Biochemist: A minibinder for this chorismate mutase from Spirochaetales has to cover a site of largely hydrophobic strands, bordered by charged helices and loops. How do you bury the greasy part without stranding polar groups? Here are the sequences, numbered sequentially.

Target: MMGEKQLFAIRGAVQCRNEAADITDQVSGLYDEILRLNSLDEEAIVSVVFSVTGDLDEKNPAAALRQSGRAQNLALFAVQEARVKGGLERTIRVLIHCYLPPETEIRHSYRNGAEVLRPDRAP

Starting binder: GTITIKIKGIDKKNVTEATDEDDDDTAKAKKVIIAVVAMFEDDDPDNTVVVLVMRDKNGKLIVIVDVNGKIFLYEAKSAEVIIEGDELTVIIDQ

Backbone model:
């Protein structure tokens, strides 16, 4: 029973160049910021799921995060983002399920060009 | 018993389903078995459904159903995720 913790979903996104080093830097930075903004310890994380646009194929973001020394004991997964006309290119999205205190105001993170992914962008 | 969860209005063109992490550096017993990420047809990119079927560190099967941040967690003996037309169905045998 999680008497003082509740399960939350934290979202984030980042744009990268299609280069293994840049994918690693941007994914790691995004992950670090999410943890910092939410005072989130890795032990409280249930899962980390990435989605990747098709134009970022030089490095799997889940592998990049692990190889950067982060998330060593976590369930990591990466999926290919569906191709949608007009979608944001060179984008990695992340979804983290985690336990935090019930009154937590979740802070999402959108970086390096991905800030445009806020809702309500219909023409 | 069996729990059946039906989520309608899924944009079939924007559904991603995958199994197992294919990276050799997976180190621990926690493992995602099935991940489904889907969007609704309403053009809201933050309005998503995520279904995760995974094993916890004790090998127990759990299912997470995340509908736009509303999260449901179930313990399971088995689980199946079915996508037909605009409907996502999660069948959980407890």
């Amino acid at each position: 029973m999680m008497g003082e913790k509740q399960l939350f979903a934290i979202r984030g996104a980042v744009q990268c160049r299609n280069e293994a080093a840049d994918i690693t830097d941007q994914v790691s930075g995004l992950y670090d910021e999410i943890l910092r903004l939410n005072s989130l310890d890795e032990e409280a994380i249930v899962s980390v799921v990435f989605s990747v646009t098709g134009d970022l194929d030089e490095k799997n973001p889940a592998a990049a995060l692990r190889q950067s020394g982060r998330a060593q004991n976590l369930a990591l997964f990466a999926v290919q983002e569906a191709r949608v006309k007009g979608g944001l290119e060179r984008t990695i999205r992340v979804l983290i399920h985690c336990y935090l205190p019930p009154e937590t105001e979740i802070r999402h993170s959108y970086r390096n060009g991905a800030e445009v992914l806020r809702p309500d962008r219909a023409p | 018993g069996t729990i059946t969860i039906k989520i309608k209005g899924i944009d079939k063109k924007n559904v991603t389903e995958a199994t197992d992490e294919d990276d050799d550096d997976t180190a621990k017993a926690k493992k995602v078995i099935i991940a489904v990420v889907a969007m609704f047809e309403d053009d809201d990119p933050d309005n998503t459904v995520v279904v995760l079927v995974m094993r916890d560190k004790n090998g127990k099967l759990i299912v997470i159903v995340d509908v736009n941040g509303k999260i449901f967690l179930y313990e399971a003996k088995s689980a199946e995720v079915i996508i037909e037309g605009d409907e996502l169905t999660v069948i959980i045998d407890q």

Structural biologist: The starting binder lays its own strands across that surface. Every structure and change in binding we discuss is a computational prediction, not an observation.

Biochemist: The first variant puts Thr26Ser and Ile71Pro into the binder. What happens?

Structural biologist: Predicted binding is much stronger, and this becomes the working design. Binder loop position 26 has no persistent contact before or after. Pro71, in strand 6, rests against target Leu7, Phe8, Ala9 and His97, as isoleucine does, while binder Asp20 gains target Phe77 and binder Met54 gains target Ser47. Proline's compact ring may fit better or restrain the backbone, but the substitutions arrive together, so neither can take the credit.

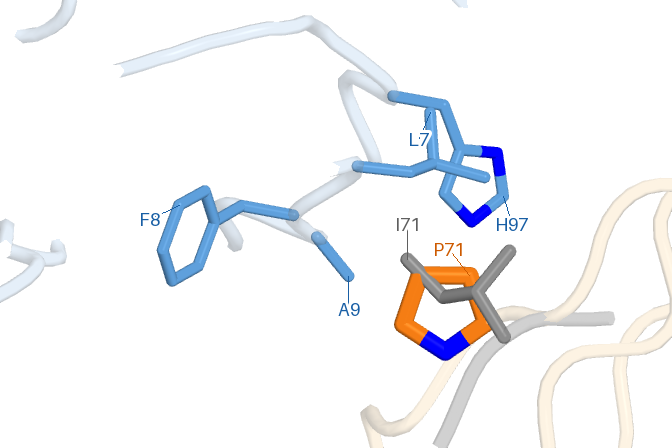
Ile71Pro beside target Leu7, Phe8, Ala9 and His97, with the old side chain gray, the new one orange and target residues blue. Dashes in these pictures mark polar contacts in a single prediction; the discussion ignores those that don't recur across predictions.

Biochemist: What about Lys30Leu with Pro71Leu?

Structural biologist: That pair is predicted to destabilize the complex greatly. In the binder's loop, Lys30 lies against target Ala75, whereas leucine only grazes Ala75 and Val46. Leu71 keeps proline's partners, but binder Met54 loses target Ser47. Touching the same residues evidently need not mean fitting them equally well.

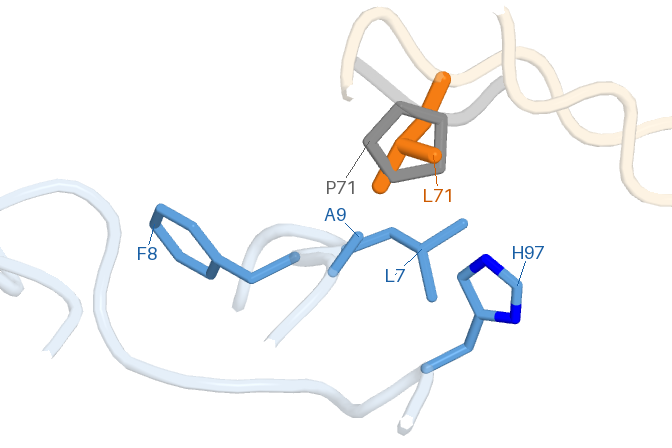
Pro71Leu beside target Leu7, Phe8, Ala9 and His97.

Biochemist: And Asp66Asn with Pro71Lys?

Structural biologist: This is computed to be strongly unfavorable. Binder Asn66, in strand 5, keeps aspartate's hydrogen bond to target His97 but not its close packing. Lys71 holds target Leu7 and Phe8 while losing Ala9 and His97. Both positions thus loosen around the histidine, and a flexible, charged lysine may suit this mostly nonpolar patch poorly.

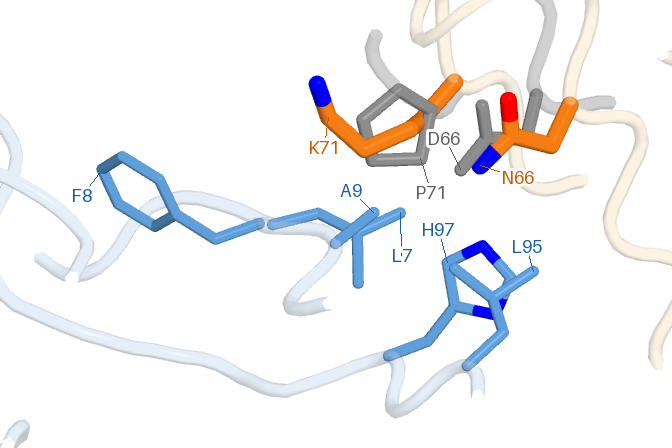
Pro71Lys and Asp66Asn near target Leu7, Phe8, Ala9, Leu95 and His97.

Biochemist: How does Ala18Ile with Pro71Ile fare?

Structural biologist: Predicted binding is far weaker. The larger Ile18, in binder strand 2, adds target Val79 to its contact with Phe77, but Ile71 misses target His97. The binder shifts, and its Thr16 loses a hydrogen bond to the backbone of target Gln80. Extra hydrophobic contact in one place may come at the expense of fit elsewhere.

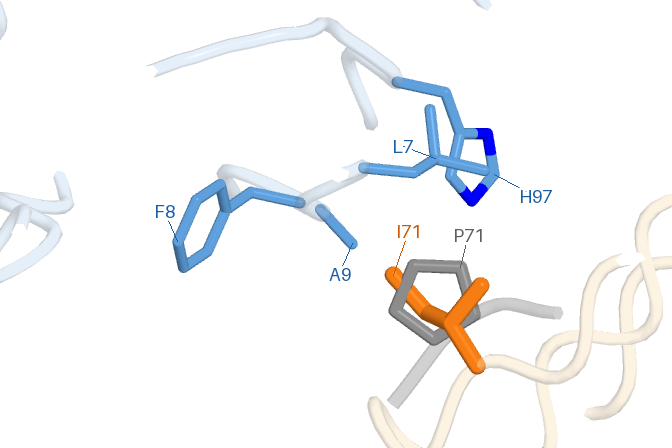
Pro71Ile beside target Leu7, Phe8, Ala9 and His97.

Biochemist: Suppose we take Ile62Met and Leu73Val.

Structural biologist: Together they are predicted to destabilize the complex. Binder position 62, in strand 5, trades a glancing contact with target Val46 for one with Tyr99, and position 73, in strand 6, still meets target Leu7. The binder moves, gaining a salt bridge from its Asp20 to target Arg66 but losing its Thr16 hydrogen bond to target Gln80 and its Leu52 contact with target Val49. Those central losses may outweigh the bridge.

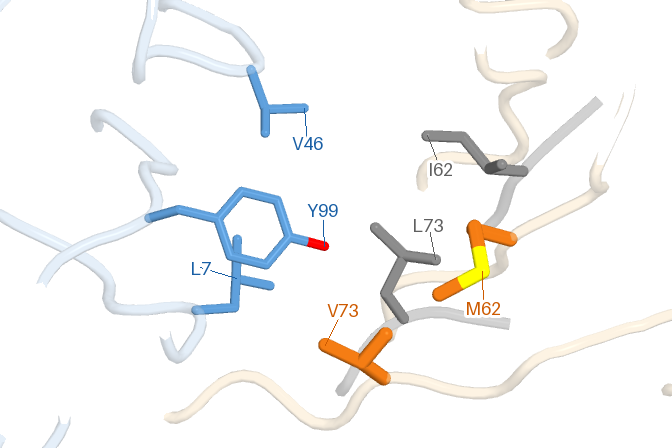
Leu73Val and Ile62Met near target Leu7, Val46 and Tyr99.

Biochemist: What do Lys31Glu and Pro71Ile do?

Structural biologist: They make predicted binding much weaker. Binder Lys31, in strand 3, only brushes target Ala75, and glutamate finds no lasting partner. Ile71 keeps all of proline's neighbors, so the contacts hardly explain a loss this large. Isoleucine again accompanies a poorer result than proline, though the charge reversal could contribute.

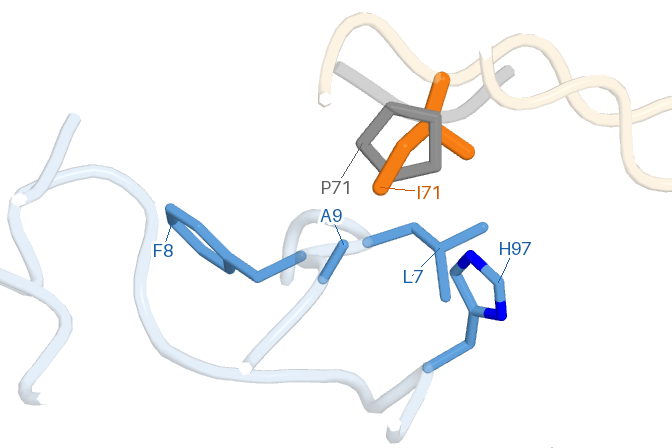
Pro71Ile against target Leu7, Phe8, Ala9 and His97.

Biochemist: And Asp20Leu with Ile64Arg?

Structural biologist: The combination is computed to be highly unfavorable, and its binding arrangement is too uncertain to read contacts from. In the working design, binder loop residue Asp20 leans on target Phe77, and Ile64, in strand 5, on target His97. Arginine could force a long, charged group into a close-packed spot, but that is an inference.

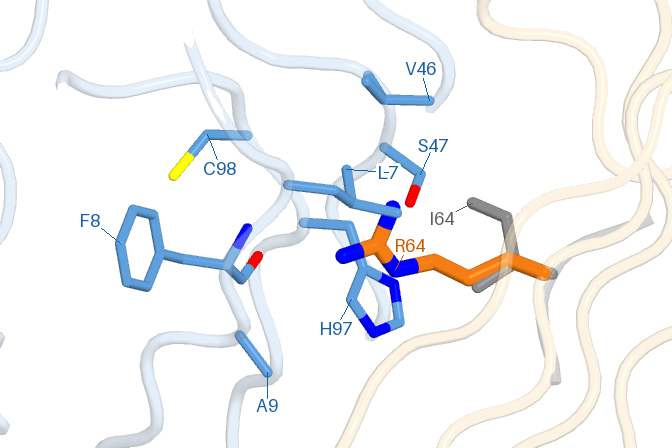
Ile64Arg near target Val46, Ser47 and His97, with the variant laid onto the earlier design's pose.

Biochemist: What comes of Glu21Asn and Lys31Tyr?

Structural biologist: They are predicted to stabilize the complex, and both enter the working design. Binder loop residue Asn21 lightly touches target Phe77, where glutamate has no regular partner. Tyr31 swaps lysine's faint contact with target Ala75 for packing against Val46, a reasonable match for an aromatic ring. The binder resettles: its Asp20, Val32 and Ala35 leave target Phe77, while its Ala18 gains target Val79, its Ile33 gains target Ala75, and its Asp23 forms a salt bridge with target Arg66. The benefit may lie in that whole rearrangement.

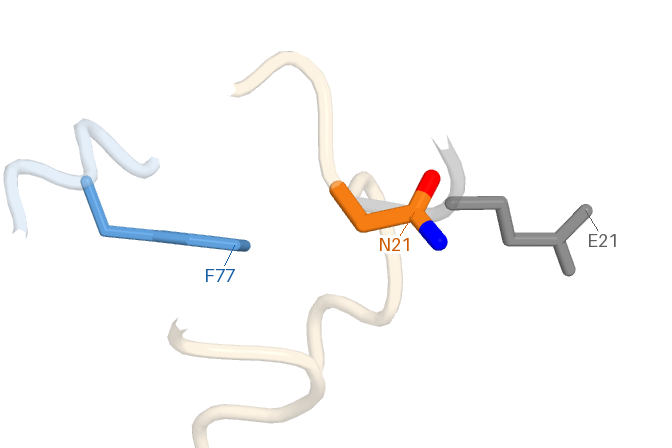
Glu21Asn beside target Phe77.

Biochemist: From there, how about Asn14Lys and Asp24Ala?

Structural biologist: Predicted binding is essentially unchanged, so neither is kept. Both sit in binder loops. Lys14 settles against target Val84, where asparagine only skims Ala82 and Val84. Ala24 makes a backbone hydrogen bond to target Arg66, which aspartate just grazes. These peripheral gains may be too small to matter, or offset by losing a negative charge near the arginine.

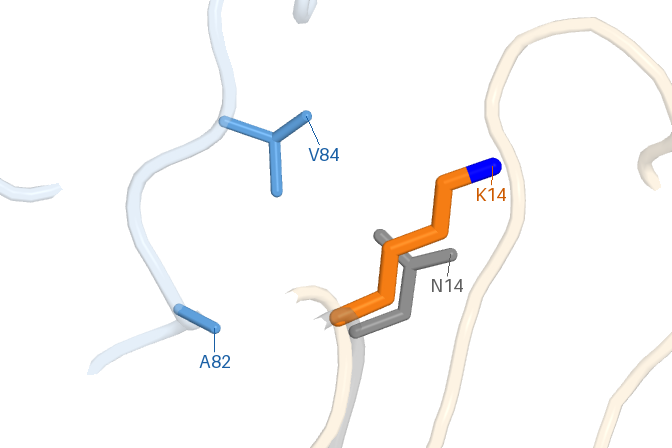
Asn14Lys near target Ala82 and Val84.

Biochemist: And Ile64Ala with Leu73Val?

Structural biologist: The computed effect is strongly unfavorable. Binder Ala64 scarcely reaches target His97, which isoleucine covers, and binder Pro45 loses target Leu117. Position 73 has only marginal contacts with either side chain. A gap beside the histidine is a plausible cause, although Leu73Val also appears in an earlier variant with weaker predicted binding.

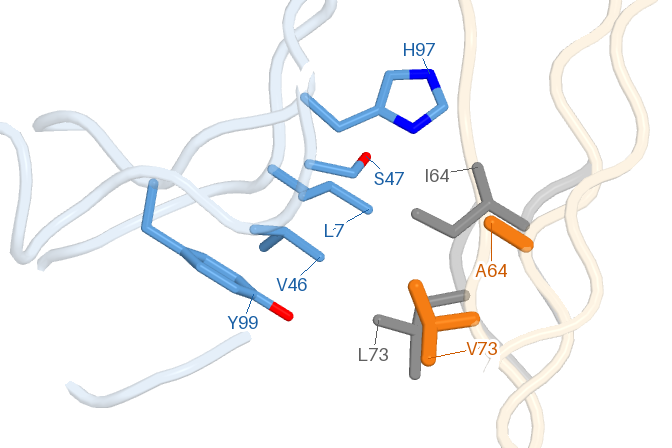
Ile64Ala and Leu73Val near target Leu7, Val46, His97 and Tyr99.

Biochemist: What about Lys28Glu with Val36Phe?

Structural biologist: Predicted binding is weaker. Binder loop residue Lys28 rests on target Asn73, while glutamate merely skirts Arg66, Gln72 and Asn73. Val36, in binder strand 3, sits against target Phe77 and Val79, yet phenylalanine keeps no stable contact, perhaps because it is too bulky to fit. The binder shifts, losing its salt bridge to target Arg66 and its Thr16 hydrogen bond to target Ala82.

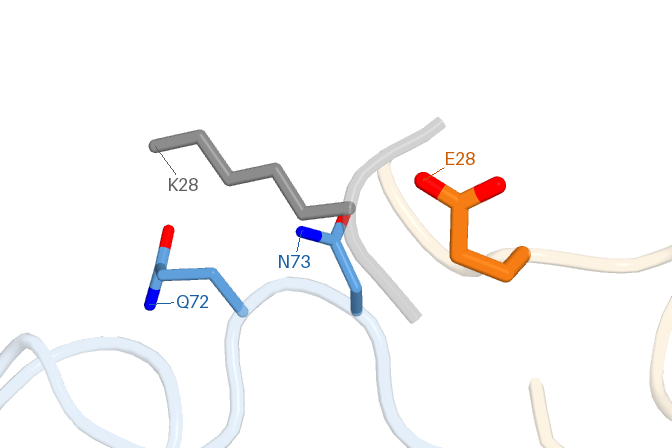
Lys28Glu near target Gln72 and Asn73, with the old binder laid onto the new pose.

Biochemist: How do Asp46Glu and Pro71Val compare?

Structural biologist: That variant is computed to be unfavorable. Binder loop residue Asp46 forms a salt bridge with target Arg121, despite lying near the like-charged Asp120. Glutamate, one carbon longer, contacts target Pro119 instead, and the bridge to target Arg66 also goes. Val71 retains proline's partners. Reach may matter as much as charge here, though valine could share the blame.

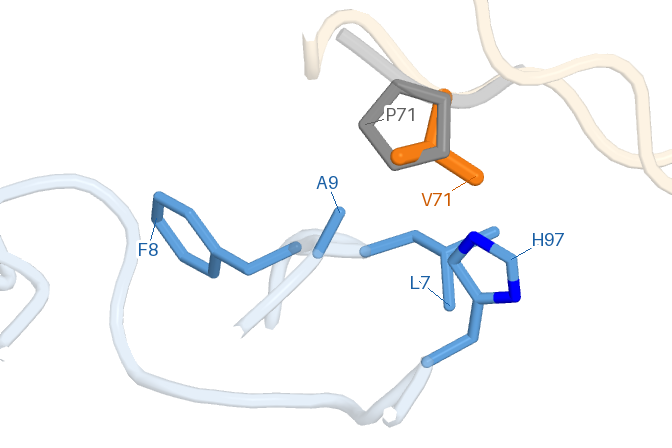
Pro71Val beside target Leu7, Phe8, Ala9 and His97.

Biochemist: And Thr16Tyr with Tyr31Met?

Structural biologist: The prediction is a destabilized complex. Binder Thr16, in strand 2, touches target Val79 and hydrogen-bonds to the backbone of Gln80 and Ala82. Tyrosine covers target Phe77 and Val79 but gives up those bonds, presumably because its hydroxyl sits too far out. Met31 moves from target Val46 to Ala75, and the shifted binder loses its Ile33 contacts with target Ala75 and Phe77.

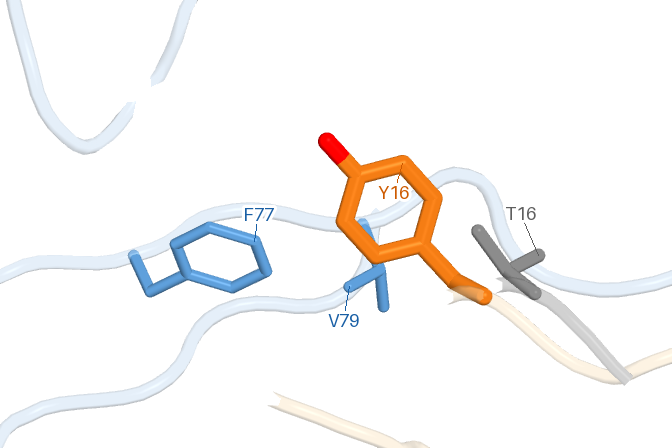
Thr16Tyr near target Phe77 and Val79, with the old binder laid onto the new pose.

Biochemist: What happens with Asp24Ser and Asp66Gln?

Structural biologist: Binding is predicted to be weaker. Binder Ser24 goes beyond aspartate's slight touch on target Arg66, bonding to it through the backbone and also hydrogen-bonding to the backbone of target Leu76. But binder Gln66, like asparagine earlier, keeps the hydrogen bond to target His97 without the packing. The Arg66 salt bridge and hydrogen bonds from binder Asp42 and Pro45 also disappear, which may outweigh serine's gains.

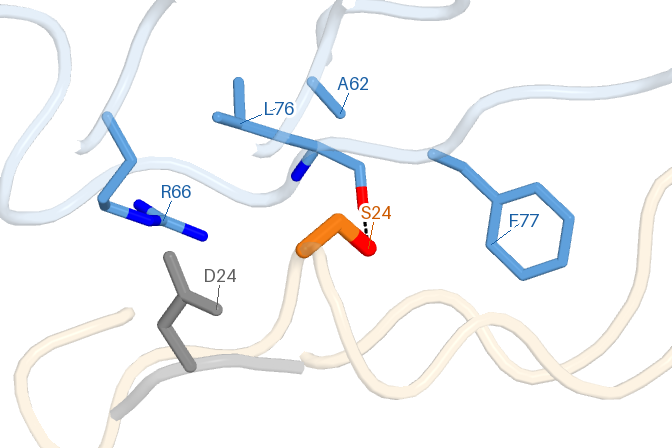
Asp24Ser near target Ala62, Arg66, Leu76 and Phe77, with the old binder laid onto the new pose.

Biochemist: And Asp20Met with Pro71Tyr?

Structural biologist: This pair is predicted to destabilize the complex severely. Binder Met20 firms up a faint contact with target Phe77, but Tyr71 loses target His97, keeping Leu7, Phe8 and Ala9. The binder also gives up its salt bridge to target Arg66 and hydrogen bonds to target Leu88 and Arg11. Tyrosine may be too large to sit as proline does.

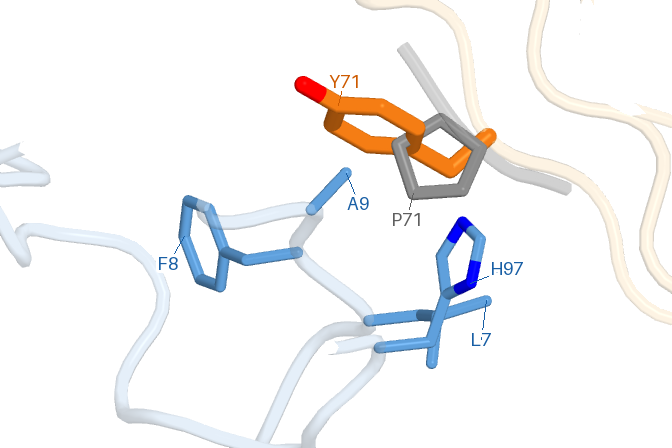
Pro71Tyr beside target Leu7, Phe8, Ala9 and His97.

Biochemist: What about Met54Arg with Ile64Arg?

Structural biologist: Predicted binding is far weaker, with no reliable placement of the binder. In the working design, Met54, in strand 4, meets target Val46, and Ile64 meets target His97. Burying charges there is probably costly. Both variants carrying Arg64 lack a dependable pose, which casts suspicion on it without isolating it.

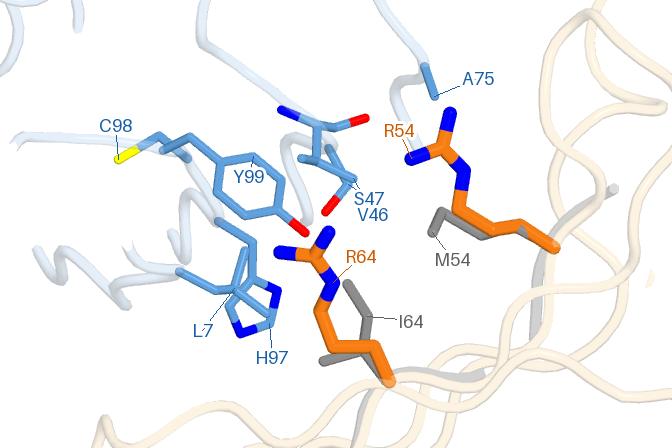
Ile64Arg and Met54Arg near target Val46, Ser47 and His97, with the variant laid onto the earlier design's pose.

Biochemist: Which design comes out best overall?

Structural biologist: The one carrying Glu21Asn, Thr26Ser, Lys31Tyr and Ile71Pro. Its predicted binding is much stronger than the starting binder's, and its interface is modelled with confidence.

Final binder: GTITIKIKGIDKKNVTEATDNDDDDSAKAKYVIIAVVAMFEDDDPDNTVVVLVMRDKNGKLIVIVDVNGKPFLYEAKSAEVIIEGDELTVIIDQ

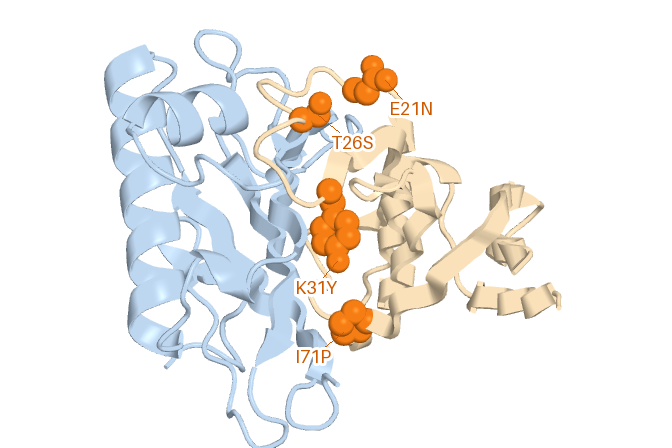
The whole final complex, with the target pale blue, the binder pale orange and side chains that differ from the start as orange spheres.

Biochemist: So what does this target want from a binder?

Structural biologist: The predictions favor a close fit around target His97: a branched hydrophobic residue at binder position 64, aspartate at 66, and proline at 71, which also covers target Leu7, Phe8 and Ala9. Binder Val50, Leu52 and Met54 extend the nonpolar surface over target Leu95, Val49 and Val46, with aromatic Tyr31 also on Val46. Around target Phe77 and Val79, the favored design uses modest binder side chains, Ala18, Ile33 and Val36, while its short, polar Thr16 bonds to the target backbone. At the rim, binder Asp23, Asp42 and Asp46 pair with target Arg66, Arg93 and Arg121.

Since the substitutions come in pairs, each preference is an inference. Still, the predictions argue against replacing binder Pro71, shrinking Ile64, putting arginine into the nonpolar center, adding bulk at positions 16, 18 or 36, and lengthening the aspartates at 46 and 66.